Designing an antibody Fv against a blue copper domain protein

The target is a blue (type 1) copper domain-containing protein from a Gammaproteobacteria bacterium.

Target sequence: MKKTTQLLGIFLGAVWLNLAAAGNDVVNVEELDIEYAPDAITLQLGQTLHLVNKDPFFHNSRISVLKADGSEGTVVMKAKKELPNDETDFKFTKTGKYKIRCMVHDGMTAVVTVTK

Starting Fv, numbered sequentially along each chain: VH: QVQLQQSDAELVKPGASVKISCKASGYTLKSITMHWAKQKPEQGLEWIGYIQSSGSIIKYNEKFKGKATLTADKSSSTAYMQLNSLTSEDSAVYFCKRISFSHWGQGTTLTVSS VL: DIQMTQSPASLSVSVGETVTITCRASENIDNLLAWYQQKQGKSPQLLVYAASKLADGVPSRFSGSGSGTQYSLKINSLQSEDFGSYYCQHLGPYTSTFGGGTRLEIK

Computed backbone of the complex, before any changes:
Amino acid sequence: MKKTTQLLGIFLGAVWLNLAAAGNDVVNVEELDIEYAPDAITLQLGQTLHLVNKDPFFHNSRISVLKADGSEGTVVMKAKKELPNDETDFKFTKTGKYKIRCMVHDGMTAVVTVTK
Amino acid sequence: QVQLQQSDAELVKPGASVKISCKASGYTLKSITMHWAKQKPEQGLEWIGYIQSSGSIIKYNEKFKGKATLTADKSSSTAYMQLNSLTSEDSAVYFCKRISFSHWGQGTTLTVSS
Amino acid sequence: DIQMTQSPASLSVSVGETVTITCRASENIDNLLAWYQQKQGKSPQLLVYAASKLADGVPSRFSGSGSGTQYSLKINSLQSEDFGSYYCQHLGPYTSTFGGGTRLEIK
């Protein structure tokens, strides 16, 4: 009963950020090296988008509707200051495509596809 | 674990150019995001510039505009810094680092002999 | 551009003492400040980020504090392995500035 700690190292080394937990209530996205990881996200209504700032400076993620022509529409999550290690949770209320954009870092974007 | 491997030390003559490489391994991101810094003997660190290849974003410390040119190759996960018109003032150790604080390259020593 | 003034430039102390190193920014930097330790001939290593957050694996005898334009790194109960140089760095969205450094020597 005293040899149980050696299994802990195996599972963390083998699994990167796949679709981390199919059927999970939470979909994790890291803000790291001025990128969203992953930057293409699919989630179902009822799931929570979980953003975590892994950079040593702040980010300002805004979420807006992504229109068919590629332009951004209605803002559904306002930007706020996200300090290092701050976490942001958000639930979508409608299906469709959305864009996450950091308001302080040009080119830092992700696309979210929300399904039923 | 993330690793940043820099190219070997260089000994060059004044007026030459040099291209220092920094290869990232140990994780996969879509972009090469890299800061560069200079450290002269018995002096502090100076920030040179920053590149993020996916957004085509390149920023320079004003002091190094025209001296340094930053590029990146996504297919090889390698960032480059070219230094032009070298003088003895360019003799230093040059570091690459991820934008995150904990991952630095080992340094590349540049010696410009007059 | 933001200027970072670090003090003292050098400091001689004994093992077991408490050390404080300071950095002053020319304007408010919103706690976007890191502290590094650099051993002779090695790359800098992160100690503190966001002014007060300890990096993974860094001993708890290190702590950062401050806000606005004034920031400090404190080393409690100095150990022999704490010799080296210490640097602060401001990290803006795209740009940064290092402090001049502090050389920490054993007395």

All structures and binding effects described here are computed predictions, not measurements.

The first design swaps heavy Y50->R, light D30->Q and light Y94->W, and the modelled interaction is about unchanged. Heavy R50, in CDR-H2, still packs against target I34. Light Q30, in CDR-L1, reduces a salt bridge with target K81 to a hydrogen bond. In CDR-L3, light W94 rests on target V104, giving up the tyrosine's contacts with H105 and D106. The starting Fv remains the parent sequence.

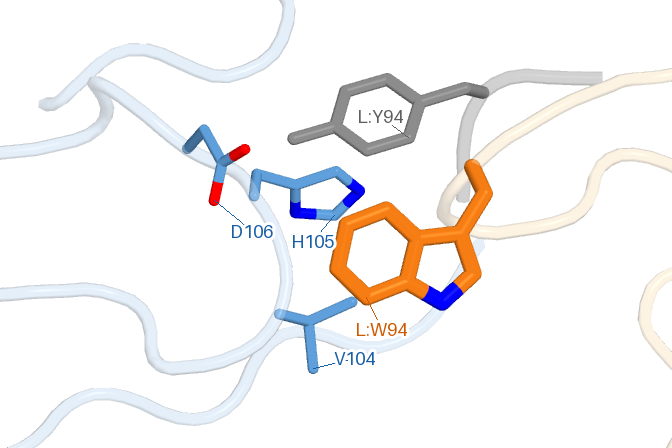
Light Y94->W near target V104, H105 and D106, with the old side chain gray, the new one orange and the target blue. These views use one predicted model apiece and draw its polar contacts as dashes; the description keeps to bonds found in a majority of the models.

Heavy T33->K, heavy F101->W and light L32->W together rank worse. No reliable pose emerges, so the cause is unclear. In the parent sequence, heavy T33 in CDR-H1 hydrogen-bonds to the target D33 backbone, and light L32 in CDR-L1 lies against target F57 and F58. Larger side chains may crowd these spots.

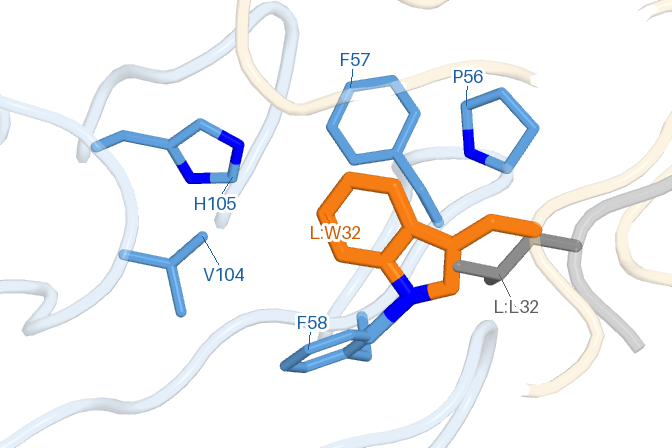
Light L32->W with target P56, F57, F58, V104 and H105.

With light L32->E and light K53->R, the modelled interface improves. Light E32 keeps the packing on target F57 and F58 and adds a hydrogen bond to the F58 backbone. In CDR-L2, light R53 bonds to the backbone of target P84, which the lysine only grazed. Either bond could help, and both swaps enter the parent sequence.

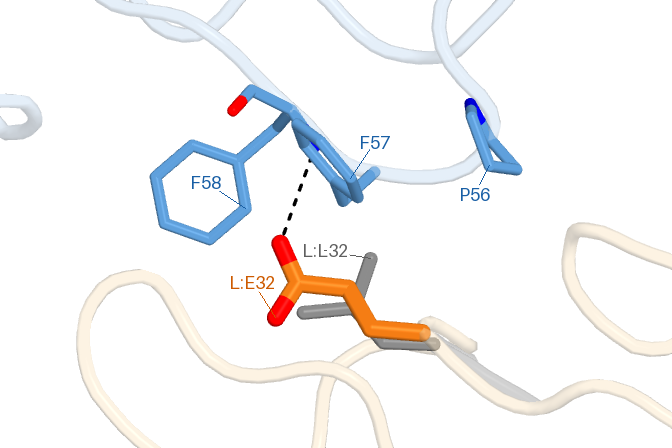
Light L32->E beside target P56, F57 and F58.

Combining heavy Q52->N with light E32->L and light R53->K is predicted to weaken binding. The light reversions remove both new backbone bonds. In CDR-H2, the shorter heavy N52 also fails to make the glutamine's hydrogen bond to the target I34 backbone. The parent sequence stands.

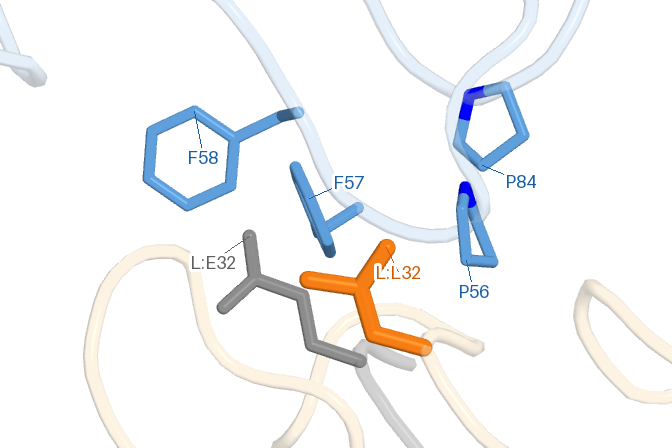
Light E32->L with target P56, F57, F58 and P84.

The next design carries heavy L29->R, heavy G55->L and light E32->M, and the modelled interaction gets stronger. Heavy R29, in CDR-H1, turns a glancing contact into salt bridges with target D33 and E35, plus packing and a backbone bond at target L32. Heavy L55 gives CDR-H2 a side chain to lay against target G107 and M108. Light M32 loses the backbone bond but spans target F57, F58 and P84. Positive charge facing acids and nonpolar groups facing nonpolar surface could both contribute, and all three swaps are carried forward.

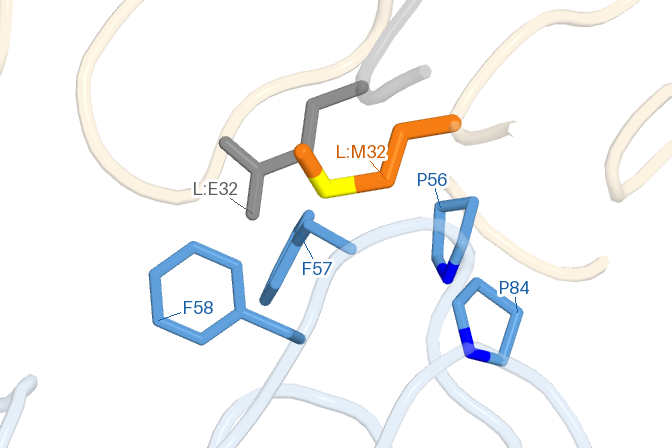
Light E32->M next to target P56, F57, F58 and P84.

After heavy S31->V and light L91->P, the modelled interface deteriorates. Heavy V31, in CDR-H1, packs on target E35 but loses the backbone hydrogen bond to it. Light P91, in CDR-L3, still meets target P56. Heavy Q52 loses its bonds to the target backbone, suggesting that the loops sit differently. Neither swap is kept.

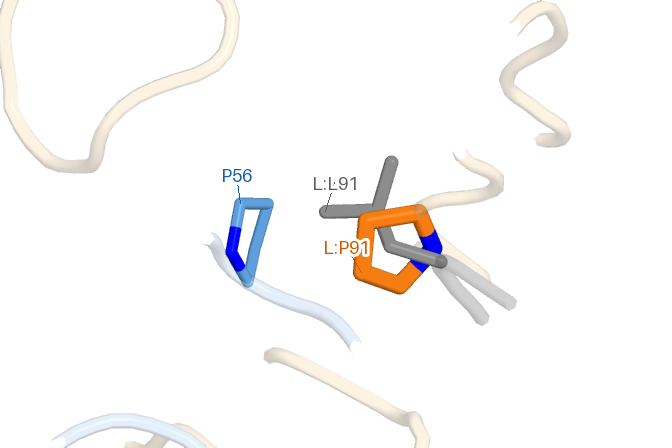
Light L91->P beside target P56.

Heavy K30->R, heavy I99->T and light M32->E make a design that ranks worse. Heavy R30, in CDR-H1, gains a salt bridge with target D39, and heavy T99, in CDR-H3, still touches target P56 and F57. Light E32 recovers its backbone bond but stops packing on target F58 and P84. Lost nonpolar surface may outweigh the polar gains.

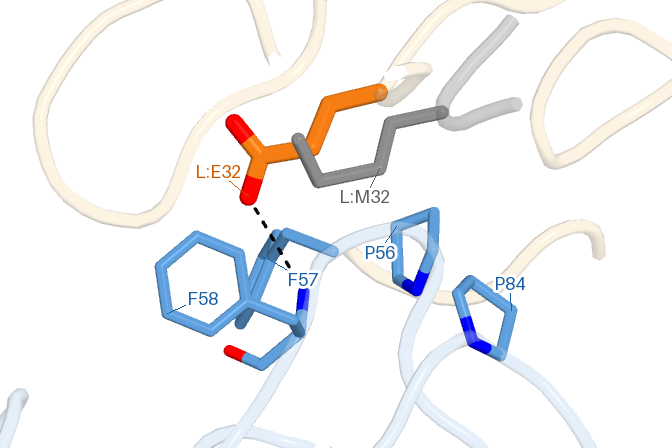
Light M32->E with target P56, F57, F58 and P84.

With heavy S100->R, light R53->K and light G92->P, the modelled interaction gets weaker. Heavy R100 reaches from CDR-H3 to target L32 and K54, bonding to the K54 backbone but bringing two positive charges together, a plausible cost. Light K53 loosens the contact with target N85. Next to the new light proline, P93 loses its backbone bond to target H105.

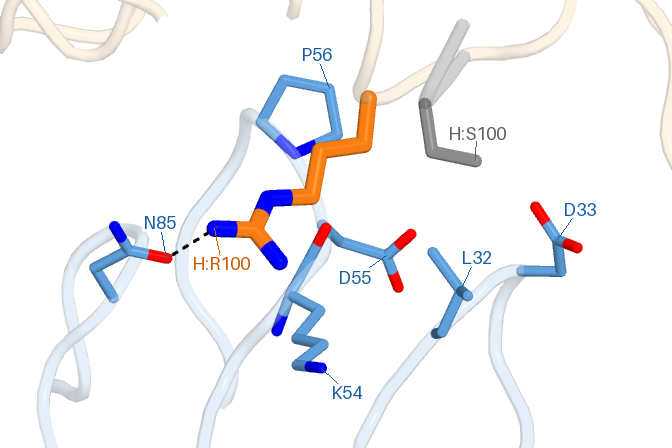
Heavy S100->R among target L32, D33, K54, D55, P56 and N85.

The pair light D30->Y and light M32->W is predicted to weaken binding greatly. The model cannot place this design with confidence. Tyrosine cannot replace the aspartate's salt bridge with target K81, and tryptophan at light 32 again accompanies an unresolved pose, hinting at limited room beside target F57 and F58.

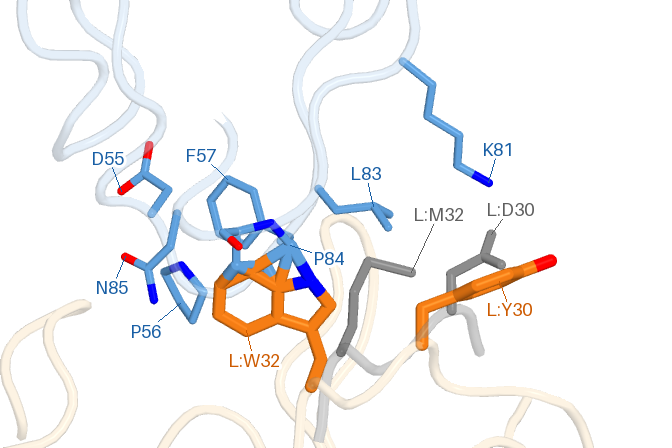
Light M32->W and light D30->Y near target P56, F57, K81, L83 and P84.

When heavy L55->D joins heavy R98->Y, the modelled interface deteriorates. Heavy D55 keeps contact with target G107 but loses M108, whose nonpolar side chain is a poor partner for a carboxylate. In CDR-H3, heavy Y98 gives up the salt bridge with target D33. Either loss could matter.

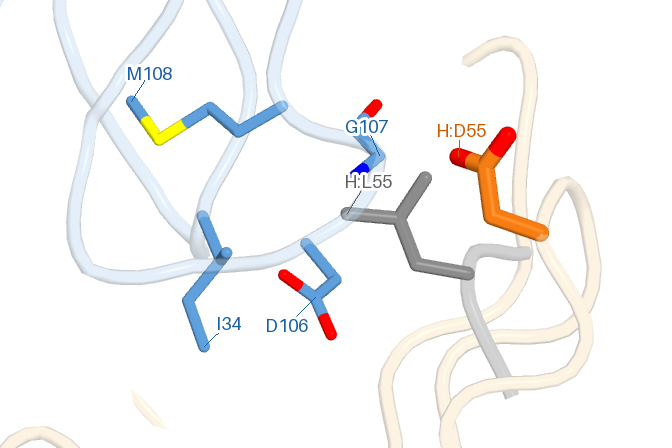
Heavy L55->D by target I34, D106, G107 and M108.

A design with heavy Y27->H, heavy T33->H and light Y94->W ranks worse. Heavy H33 adds hydrogen bonds to target D33 and E35, and light W94 shifts from target V104 to I34 and H105. However, heavy H27 in CDR-H1 loses the tyrosine's bond to target D33, and heavy Q52 lets go of D33 and I34. The larger rings may displace it.

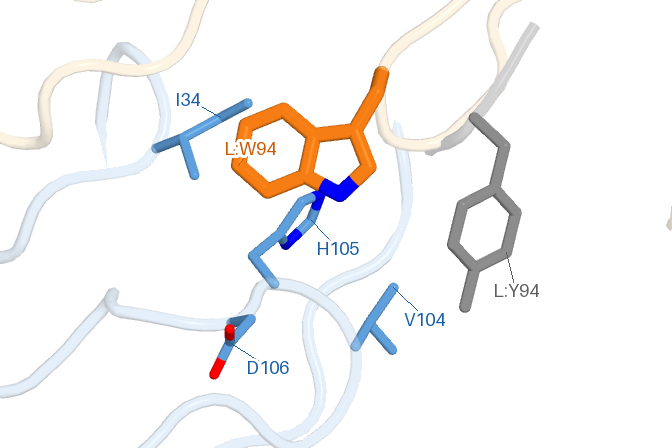
Light Y94->W with target I34, V104, H105 and D106.

Heavy T33->V, heavy Y50->W and light Y94->S are together predicted to strengthen binding. Heavy V33 still packs on target D33 and heavy W50 on target I34, while light S94 leaves target V104 and has no steady partner. These contacts do not explain the gain, though the broader tryptophan ring may cover the isoleucine better. All three swaps join the parent sequence.

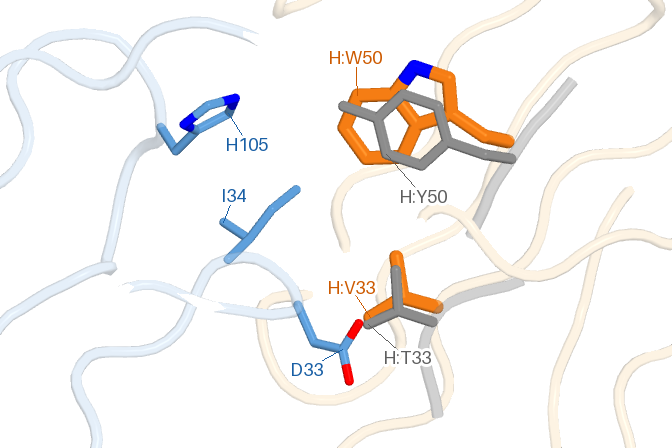
Heavy Y50->W and heavy T33->V beside target D33, I34 and H105.

With heavy S31->V, heavy I99->T and light L91->P, the modelled interaction gets much weaker. Heavy V31 again loses the backbone bond to target E35, and the neighboring heavy K30 loses its salt bridge with target D39. Heavy T99 slips from target D33 toward P56 while keeping F57, and light P91 stays on P56. Several small disruptions may be adding up.

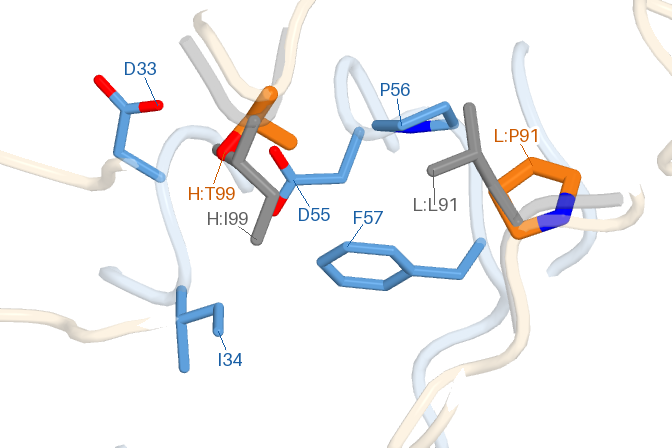
Heavy I99->T and light L91->P with target D33, I34, P56 and F57.

The combination of heavy V33->S, heavy I99->T and light D30->N ranks far worse. Heavy S33 still meets target D33, but heavy T99 retains only F57. Neutral light N30 loses both the salt bridge with target K81 and the packing on L83. Heavy R29 also trades target D33 for E30. Glutamine at light 30 appeared tolerable earlier, so lost charge alone is an unlikely explanation.

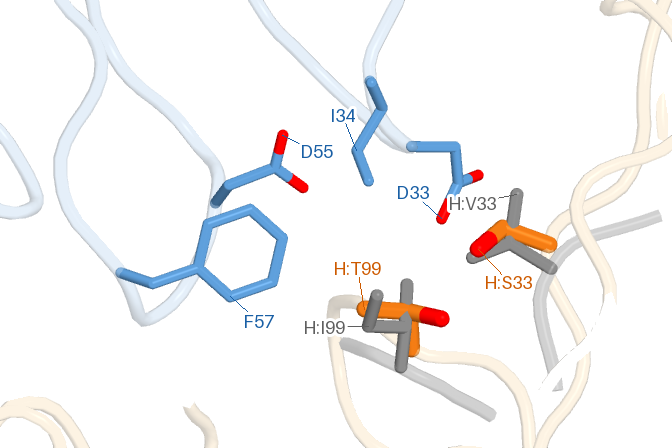
Heavy I99->T and heavy V33->S near target D33, I34, D55 and F57.

Heavy K30->W, heavy R98->S and light L91->F leave the ranking about level. The heavy swaps remove salt bridges with target D39 and D33, while light F91 extends its packing from target P56 to F57, and heavy S31 and V33 gain hydrogen bonds. These gains may offset the losses, so neither bridge looks indispensable. The parent sequence is unchanged.

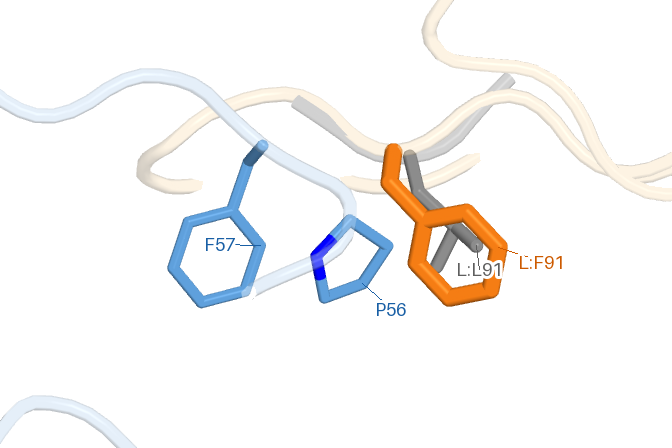
Light L91->F against target P56 and F57.

After heavy R29->L, heavy I99->S and light M32->L, the modelled interface deteriorates sharply. Heavy L29 packs on target D33 but cannot make the arginine's salt bridges or backbone bond. Little heavy S99 only skims the surface that isoleucine covered, and light L32 loses target F57 and P84 while picking up L83. Both charge pairing and cover over F57 suffer.

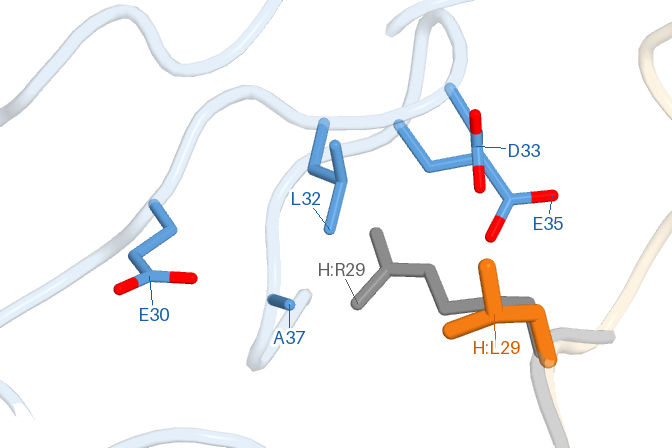
Heavy R29->L with target E30, L32, D33, E35 and A37.

Swapping heavy V33->L, heavy L55->M and light Y49->I is predicted to weaken binding. Heavy L33 adds packing on target I34 and F57, and heavy M55 adds I34. Light I49, in the framework, meets target P56, whereas the tyrosine only brushed N85. Despite this, heavy R29 loses its salt bridge with target D33, so the extra bulk may disturb the fit.

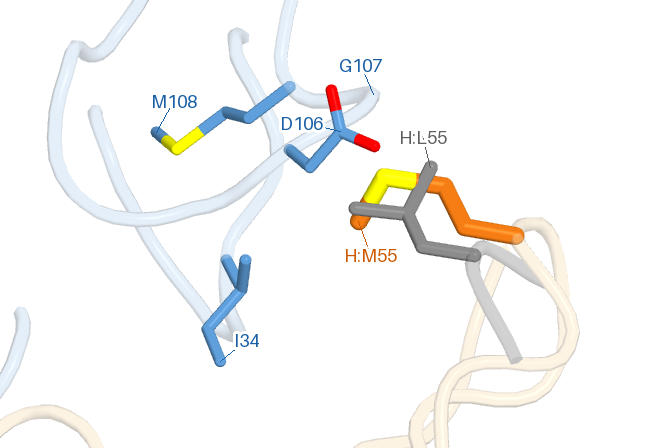
Heavy L55->M near target I34, D106, G107 and M108.

The best design overall carries heavy L29->R, T33->V, Y50->W and G55->L with light L32->M, K53->R and Y94->S. It ranks far better than the start, and its predicted interface is moderately confident.

Final Fv: VH: QVQLQQSDAELVKPGASVKISCKASGYTRKSIVMHWAKQKPEQGLEWIGWIQSSLSIIKYNEKFKGKATLTADKSSSTAYMQLNSLTSEDSAVYFCKRISFSHWGQGTTLTVSS VL: DIQMTQSPASLSVSVGETVTITCRASENIDNMLAWYQQKQGKSPQLLVYAASRLADGVPSRFSGSGSGTQYSLKINSLQSEDFGSYYCQHLGPSTSTFGGGTRLEIK

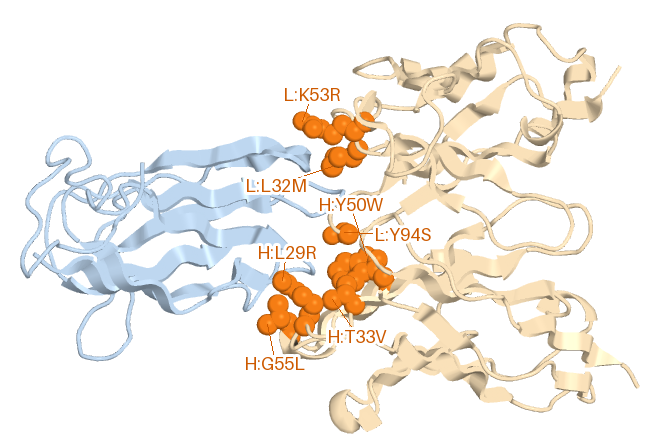
The whole final complex, with the target pale blue, the binder pale orange and side chains that differ from the start as orange spheres.

Although no swap was tested alone, the predictions favor a consistent pattern. The acidic target residues D33 and E35 suit arginine at heavy 29, supported by hydrogen bonds from heavy Y27 and S31, with heavy Q52 holding the target backbone at D33 and I34. The salt bridges from heavy K30 and R98 seem more negotiable. Across the interface, light D30 complements target K81, and light R53 reaches target N85.

Elsewhere the predictions favor well-fitted nonpolar side chains: tryptophan at heavy 50 on target I34, leucine at heavy 55 on G107 and M108, isoleucine at heavy 99 on F57, leucine or perhaps phenylalanine at light 91 on P56, and methionine at light 32 across F57, F58 and P84. Heavy 33 suits a compact valine, and light 94 can be small. The features to avoid, judging by the poorer-ranking designs, are tryptophan at light 32, larger side chains at heavy 33, small polar ones at heavy 99, valine at heavy 31, new prolines at light 91 or 92, and positive charge beside target K54.